Nanobody edits against an epimerase

Target epimerase: MQANPVSISLSSYGADFVRQRGQEQFLDLLAAAGVSRVELREELFASAPDAAALGRVIAALRLECLYSTPLELWTAQGVPDPLLVQKLEIARALGAVALKVSLGHFDEHCDVTALASLLPAQGPLLLVENDQTAQGGRIEPMLQFFQRVDPLGLRLGMTFDIGNWQWQGEPAPQAARQLGRWVRYVHCKAVQRRADGRLVAIPPQAADLQAWAALMAEFAPGVVRAVEYPLVGEDLLALTRAQVRHLSALGAAQELDHA

Starting nanobody (both chains are numbered sequentially): QVQLVESGGGLVQAGDSLRLSCAASGLTFDRYYMGWFRQAPGREREFVASISSTGITRYGTDSVKGRFAISRDNAKNTMYLQMNSLKPEDTAVYYCAAGSISKGPDVYEYWGQGTQVTVSS

Folding the sequences together gives this model.
Amino acid sequence: MQANPVSISLSSYGADFVRQRGQEQFLDLLAAAGVSRVELREELFASAPDAAALGRVIAALRLECLYSTPLELWTAQGVPDPLLVQKLEIARALGAVALKVSLGHFDEHCDVTALASLLPAQGPLLLVENDQTAQGGRIEPMLQFFQRVDPLGLRLGMTFDIGNWQWQGEPAPQAARQLGRWVRYVHCKAVQRRADGRLVAIPPQAADLQAWAALMAEFAPGVVRAVEYPLVGEDLLALTRAQVRHLSALGAAQELDHA
Amino acid sequence: QVQLVESGGGLVQAGDSLRLSCAASGLTFDRYYMGWFRQAPGREREFVASISSTGITRYGTDSVKGRFAISRDNAKNTMYLQMNSLKPEDTAVYYCAAGSISKGPDVYEYWGQGTQVTVSS
Repeated sequence: MQANPVSISLSSYGADFVRQRGQEQFLDLLAAAGVSRVELREELFASAPDAAALGRVIAALRLECLYSTPLELWTAQGVPDPLLVQKLEIARALGAVALKVSLGHFDEHCDVTALASLLPAQGPLLLVENDQTAQGGRIEPMLQFFQRVDPLGLRLGMTFDIGNWQWQGEPAPQAARQLGRWVRYVHCKAVQRRADGRLVAIPPQAADLQAWAALMAEFAPGVVRAVEYPLVGEDLLALTRAQVRHLSALGAAQELDHA
Repeated sequence: QVQLVESGGGLVQAGDSLRLSCAASGLTFDRYYMGWFRQAPGREREFVASISSTGITRYGTDSVKGRFAISRDNAKNTMYLQMNSLKPEDTAVYYCAAGSISKGPDVYEYWGQGTQVTVSS
């Protein structure tokens, strides 16, 4: 029976720890743990990597690569961020299957045909994530964006971050029903409200896993799901393997692979 | 019962090359990061280079990078440090270190006794 692919977003091992050691130093751990995809995070590089060389190492380990940047796709002036093409070229040099950005300031005045002119016919898929911000973390702007671009047939999809909806008070099940047909990548984290009212990402409890499985029914079968919650402990290999087993099983009843 | 044994040190002249070896026993070598550290008299131990179980390298300083090359042979349970264009400031005791991938990178659990490298001017 074939399990669903699991990605690790490397901030999960702790942003400072990963930045100090180098993201590439974790690739052996991911490969040994049976991870399918590494999500490299731009902000965790201490210095610019040799993207082509890093990409060859990732491919040699038989890992798929995704490149994440904190870039907001739409600037406050209603145009695509001028750095988008540069980020796409970095993702291409890495051999990444996708570049992940946030939505930014999308509204009715944005010209989606300007975006079409920047996206290549081949190469990395552009994935737009709901973040924690008021401009990029609400259902309505995200829905309007995808509805406007859908007729253009672009190499474009959504990263659905399950936990981020809580920062703007949006219900994740509603978001999954309305946006699910564009979702190509899922970020998984549970969220806890601290006593001071701030929200933080935490590892899932059993109830969280059940809720995530229900959300997966709104997405394409086999959608890649990523760990984006703390992985801390004395045995990172065993811990990572456990998370791969938990996330790969979500939605498994909907994929029947008769051996 | 883990043992790391360095060899290949000695006295050389500036500009010469040396190749250090570290033979490992008592561990599953392909599950370990391997590293070289050095310590000159009166100075703190300094990171020189490391190599992951699958060959991903990291170097400590720009002066080491480009002159030194770390490698490993998993079939022989051995790590190497090729040191080229040696300078008097490279004079130190060189230590082999090993850390499990389960602990994450740069967490070293085992250390060798060291091998002396002396570079005369």

Every structure and every effect on binding here is computed, not measured.

1. Q: Is G104M predicted to weaken binding? A: Yes, severely. The binder's Gly104, in CDR3, only grazes target Phe17 and Leu236. Methionine might seem suited to those nonpolar neighbors, but the variant cannot be placed reliably on the target, so there are no new contacts to explain the loss. The starting design remains the template, the best design so far.

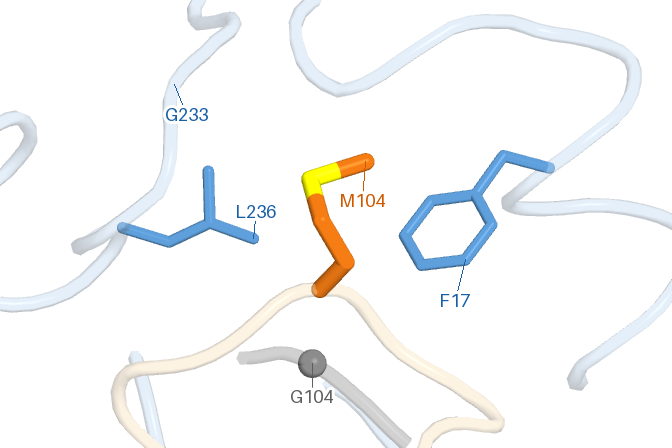
G104M laid onto the earlier design's pose near target Phe17, Gly233 and Leu236, with the old side chain gray, the new one orange and target residues blue. In every panel, a dashed line is a polar contact in that particular model; the text follows the consensus of the predictions, so the two can differ.

2. Q: Judge the S52H variant: does predicted binding drop? A: Yes, it drops steeply. The binder's Ser52, in CDR2, hydrogen-bonds to Asp28 on a target helix. With histidine, no dependable binding arrangement emerges. The ring may be too bulky to take over from a small hydroxyl so close to the helix. Ser52 stays.

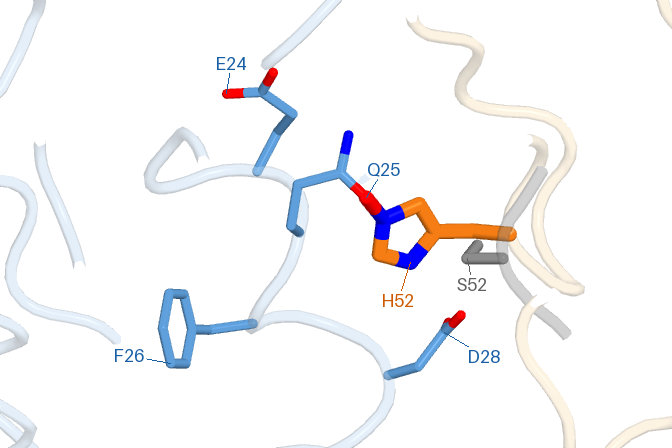
S52H with target Glu24, Gln25, Phe26 and Asp28.

3. Q: Would Y33H be expected to give a better binder than the template? A: No, a worse one. The binder's Tyr33, in CDR1, hydrogen-bonds to the backbone of target Gln25, whereas His33 makes no lasting contact, probably because it is too short. Elsewhere, the binder's Lys103 gains a hydrogen bond to the backbone of target Glu234, and its Ser102 stops resting against target Asp235. The edit is dropped.

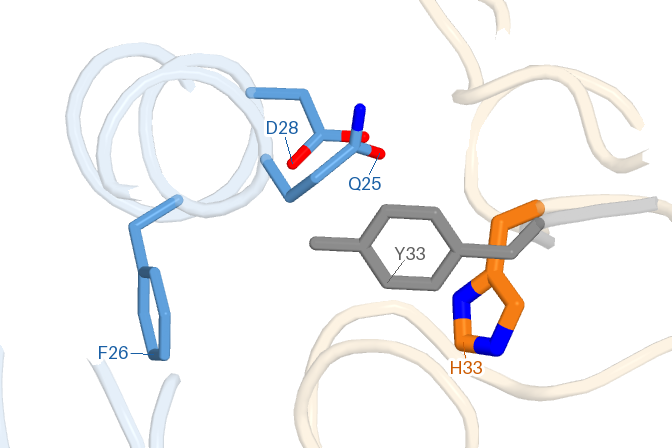
Y33H with target Gln25, Phe26 and Asp28.

4. Q: How is the Y33K variant predicted to bind compared with the template? A: Far more weakly. The edit removes the tyrosine that bonds to the backbone of target Gln25, and the modelled complex becomes too uncertain to show any replacement. Lysine could in principle pair with target Asp28, but a flexible chain tipped with a positive charge is evidently not enough in this template, which keeps Tyr33.

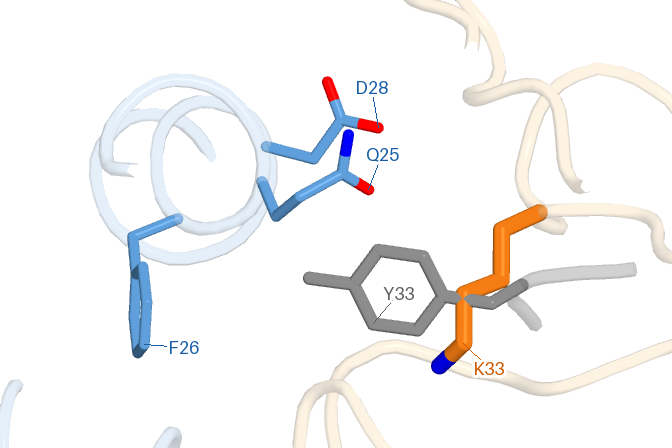
Y33K with target Gln25, Phe26 and Asp28.

5. Q: If we introduce P105W, should we expect the binder to improve? A: No, expect a large decline. The binder's Pro105, in CDR3, nestles against target Arg21, Gln25 and Phe26, and its backbone hydrogen-bonds to Arg21. The tryptophan variant finds no convincing position on the target. Proline's compact ring probably both fits this spot and holds the loop in shape, so it is kept.

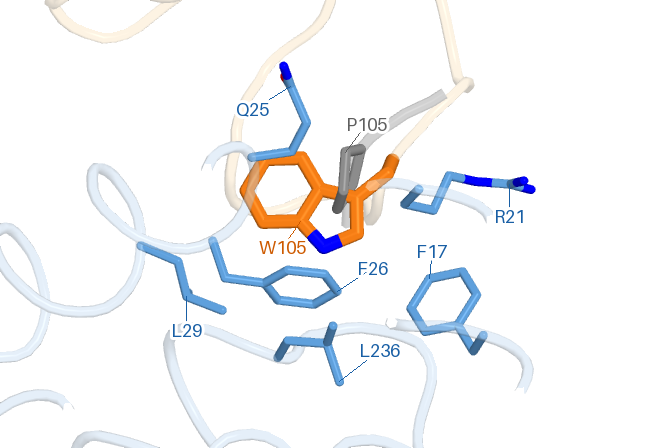
P105W with target Phe17, Arg21, Gln25, Phe26, Leu29 and Leu236.

6. Q: Does T54I weaken binding in the model? A: No, it strengthens it. The binder's Thr54, in CDR2, lies against target Asp28 and Leu61 and hydrogen-bonds to Asp28 through both backbone and side chain. Ile54 gives up only the side-chain bond, and its extra hydrocarbon plausibly suits Leu61 better. The binder's Ile101 now meets target Asp28 and its Pro105 meets target Phe17, although its Ile56 leaves target Leu27. T54I joins the template.

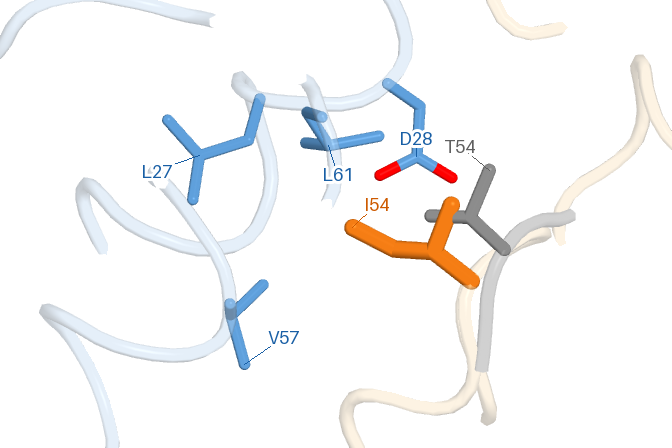
T54I with target Leu27, Asp28, Val57 and Leu61.

7. Q: Judge the G104L variant: does computed binding fall? A: Yes, it falls sharply. The binder's Gly104 still only brushes target Phe17 and Leu236, and with leucine there the model settles on no trustworthy complex. As with methionine, the contacts do not reveal why a nonpolar side chain fares badly beside nonpolar neighbors. The template is unchanged.

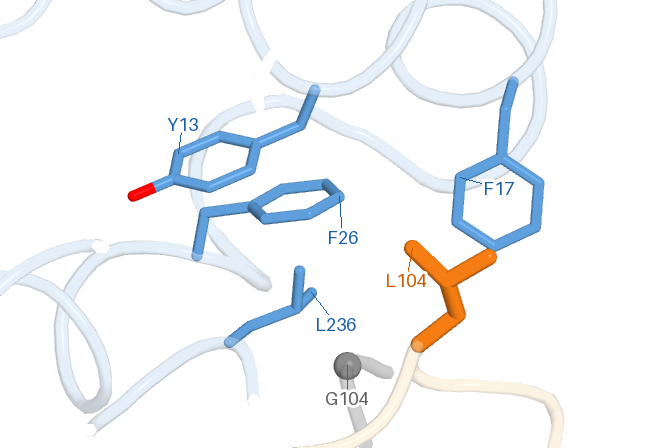
G104L with target Tyr13, Phe17, Phe26 and Leu236.

8. Q: Would R58F give a better binder, going by the prediction? A: No, a much worse one. The binder's Arg58, in CDR2, leans against target Gln25, and the phenylalanine variant has no well-defined placement. A rigid, nonpolar ring may be a poor substitute for a flexible, polar side chain beside this glutamine. Arg58 is retained.

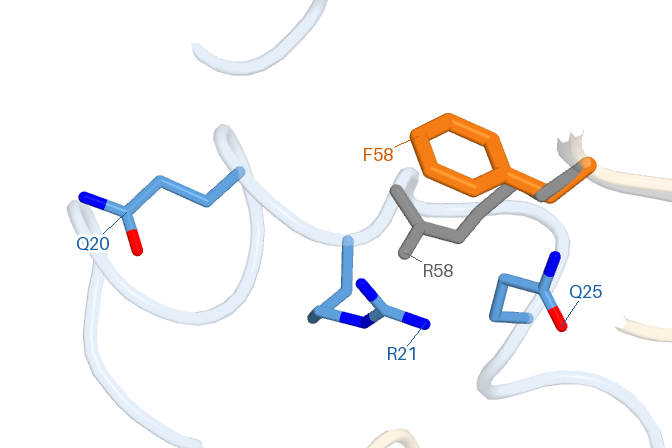
R58F with target Gln20, Arg21 and Gln25.

9. Q: Describe how the S102I variant is expected to bind compared with the template. A: It binds much more weakly. The binder's Ser102, in CDR3, touches target Asp235 and makes a backbone-to-backbone hydrogen bond with target Leu236. Ile102 keeps both and adds contact and a backbone bond with target Leu237, while the binder's Arg58 reaches target Arg21. However, the binder's Ile101 loses target Asp28 and its Pro105 loses target Phe17. A branched side chain may shift the loop, gaining locally at a cost elsewhere. Serine stays.

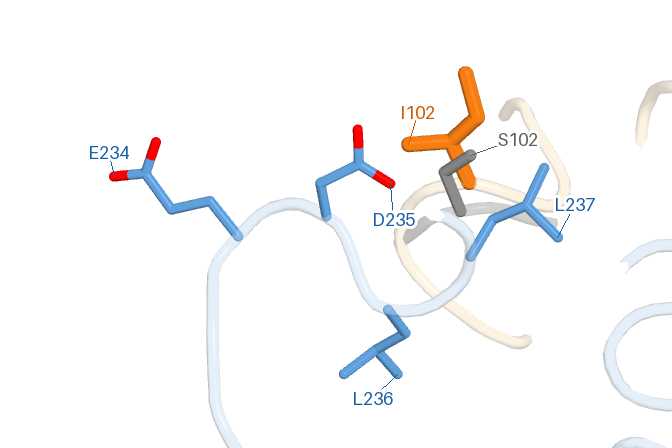
S102I with target Glu234, Asp235, Leu236 and Leu237.

10. Q: If we introduce Y33R, should we expect an improvement? A: Yes, tighter binding is predicted. The hydrogen bond from the binder's Tyr33 to the backbone of target Gln25 gives way to a salt bridge between Arg33 and target Asp28. This appears to outweigh two losses, the binder's Arg58 contact with target Gln25 and its Lys103 salt bridge with target Glu234. Arginine's long reach and flat, charged tip may suit the carboxylate better than lysine does, though lysine was tried without Ile54. The template becomes Y33R/T54I.

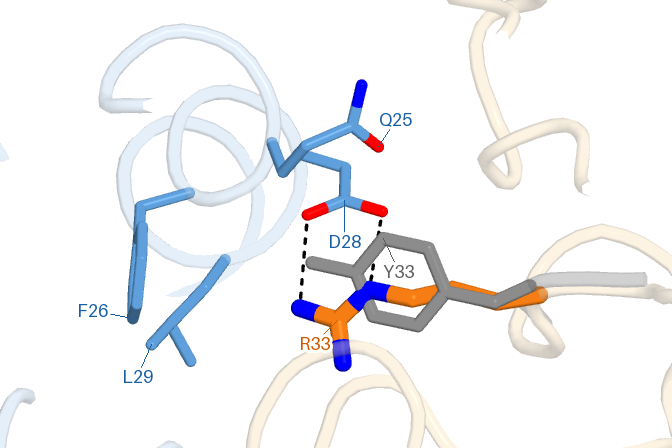
Y33R with target Gln25, Phe26, Asp28 and Leu29.

11. Q: Is S102V predicted to weaken binding? A: Yes, greatly. In this template the binder's Ser102 also hydrogen-bonds to target Asp235. Val102 cannot, although it still touches Asp235, keeps the backbone bond with target Leu236 and reaches target Leu237. The binder's Ser53 also loses a backbone bond to target Asp28. Together with the isoleucine result, this suggests that a small, polar side chain suits this acidic target loop better than a branched, oily one. The edit is discarded.

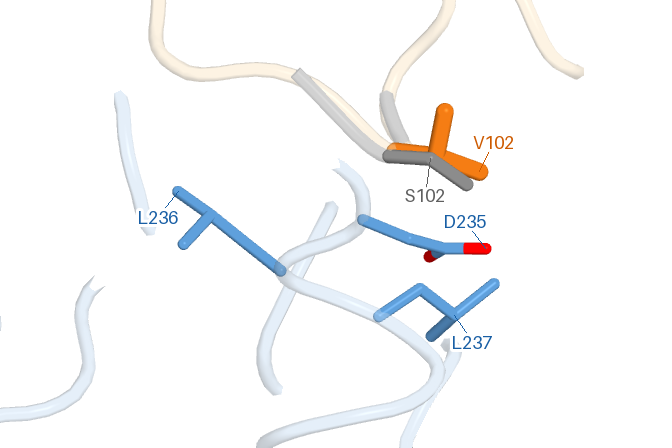
S102V with target Asp235, Leu236 and Leu237.

12. Q: Judge the R33S variant: does modelled binding drop? A: Yes, by a wide margin. The binder's Arg33 forms a salt bridge with target Asp28, which the short, uncharged Ser33 scarcely reaches. No other contact change stands out, supporting the idea that arginine contributes through this charge pair and that merely removing tyrosine is not enough. Arg33 remains.

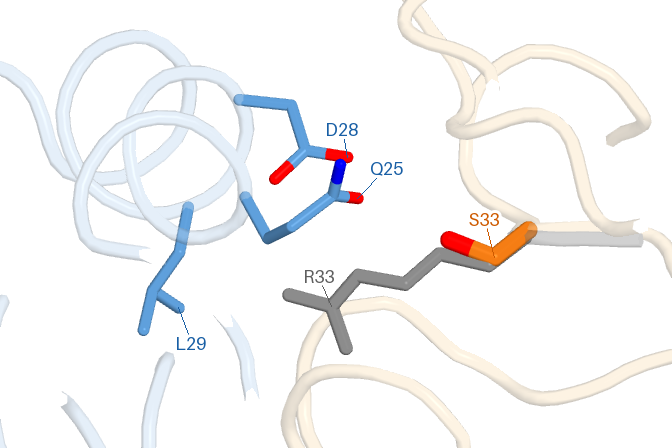
R33S with target Gln25, Asp28 and Leu29.

13. Q: Would I101D be expected to give a better binder than the template? A: No, a far worse one. The binder's Ile101, in CDR3, rests against target Asp28, and the aspartate variant yields no credible docking. The likely trouble is that the edit removes a nonpolar surface and sets one negative charge beside another, right where the binder's Arg33 makes its salt bridge. Ile101 is kept.

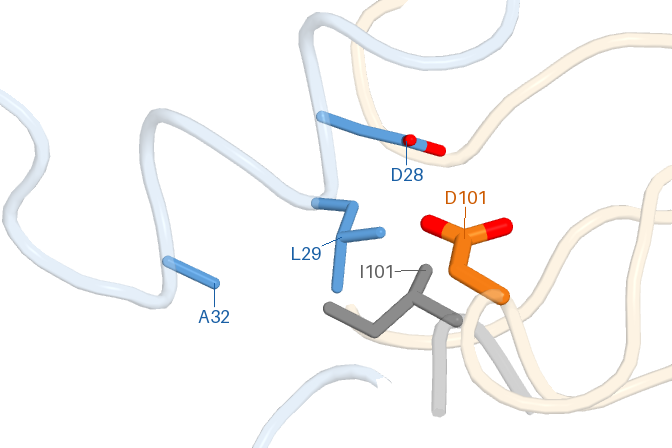
I101D laid onto the earlier design's pose, with target Asp28, Leu29 and Ala32.

14. Q: How does the P105Q variant's predicted binding compare with the template's? A: It is far weaker. The binder's Pro105 fits against target Phe17, Arg21, Gln25 and Phe26, while Gln105 merely skims Phe17. The binder's Ser102 trades target Asp235 for Leu237, its Lys103 loses a hydrogen bond to the backbone of target Glu234, and its Arg33 comes near the like-charged target Arg21. Such widespread changes suggest that proline organizes the loop and the way the binder sits. It stays.

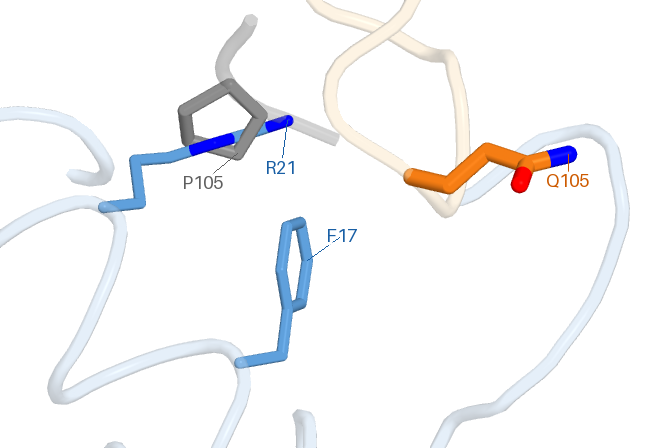
P105Q with target Phe17 and Arg21, the old binder laid onto the new pose.

15. Q: If we introduce G104H, should we expect the binder to improve? A: No, expect a steep decline. His104 presses against target Phe17 and Leu236, which glycine hardly reaches, and the binder's Arg58 and Asp106 gain contacts with target Arg21 and Phe17, respectively. But the binder's Ser102 loses its hydrogen bond and contact with target Asp235, and its Pro105 leaves target Arg21. The rigid, polar ring may fill this nonpolar space only by displacing its neighbors. The template stands.

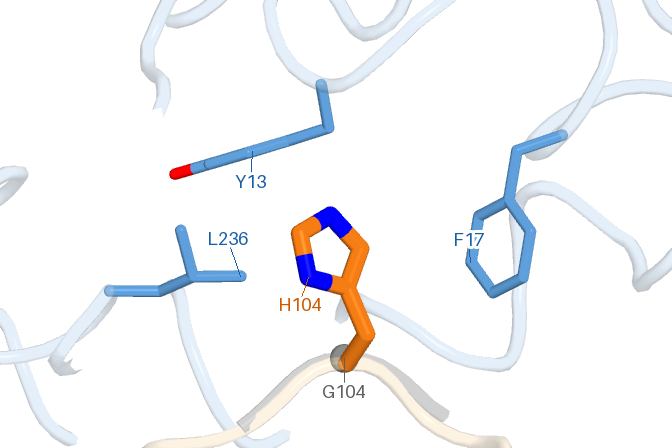
G104H with target Tyr13, Phe17 and Leu236.

16. Q: Does G104L, made on the Y33R/T54I template, weaken predicted binding? A: No, it strengthens it. Where glycine makes only glancing contact, Leu104 tucks against target Phe17, Phe26 and Leu236, a good chemical match. The binder's Lys103 regains its salt bridge with target Glu234, though its Pro105 loses target Arg21. The same edit fares very badly in round 7, and the two templates differ only by Y33R. Perhaps the Arg33 salt bridge steadies the binder so that leucine can settle in. G104L is carried forward.

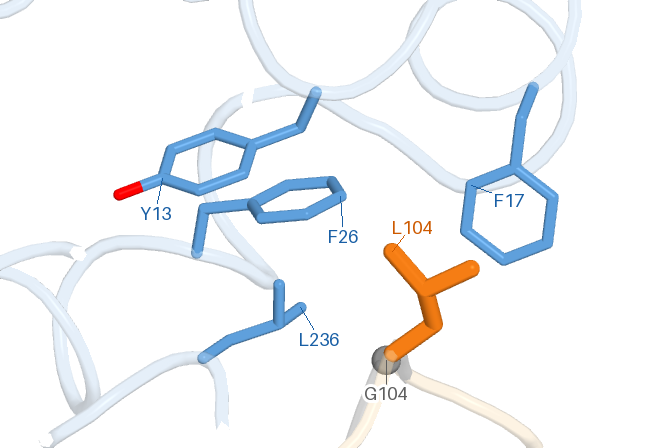
G104L with target Tyr13, Phe17, Phe26 and Leu236.

17. Q: Judge the S53A variant: does predicted binding drop? A: No, it holds about steady. The binder's Ser53, in CDR2, hydrogen-bonds to target Asp28. Ala53 lacks the hydroxyl, but lies against Asp28 and bonds to it through the backbone, which may compensate. The binder's Lys103 adds contact with target Glu234, while its Ile56 loses target Val57. With no clear gain, the template keeps serine.

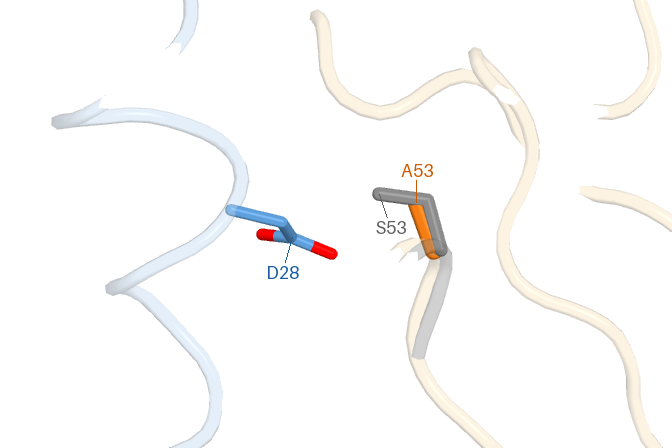
S53A with target Asp28.

The best design overall is Y33R/T54I/G104L. It is predicted to bind far better than the starting nanobody, and its interface is modelled with confidence.

Final sequence: QVQLVESGGGLVQAGDSLRLSCAASGLTFDRYRMGWFRQAPGREREFVASISSIGITRYGTDSVKGRFAISRDNAKNTMYLQMNSLKPEDTAVYYCAAGSISKLPDVYEYWGQGTQVTVSS

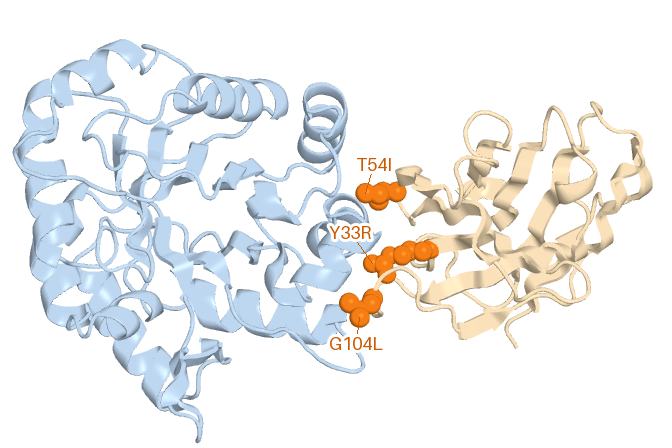
The whole final complex, with the target pale blue, the binder pale orange and the side chains that differ from the start as orange spheres.

Around the target's helical Asp28, the predictions favor arginine at binder position 33 for a salt bridge, serine at 52, serine or alanine at 53, and isoleucine at 101. Beside these, isoleucines at binder positions 54 and 56 cover a largely nonpolar patch made of target Leu27, Val57 and Leu61. Arginine is preferred to phenylalanine at binder position 58, even though it ends up near the like-charged target Arg21.

In the binder's CDR3, the predictions favor Leu104 against target Phe17, Phe26 and Leu236, a gain seen only with Arg33 present, and Pro105 against target Phe17, Gln25 and Phe26. The binder's small, polar Ser102 bonds to target Asp235 and the backbone of Leu236. Its Lys103 and Asp106 form salt bridges with target Glu234 and Arg21, respectively, though neither position is tested by an edit.

On the binder, the predictions argue against histidine, lysine or serine at 33, histidine at 52, a negative charge at 101, branched nonpolar side chains at 102, histidine at 104, methionine at 104 (tried only in the starting design), and tryptophan or glutamine in place of Pro105. They favor added nonpolar bulk where it meets nonpolar target residues and leaves the binder's hold on Asp28 and the Glu234–Asp235 loop intact.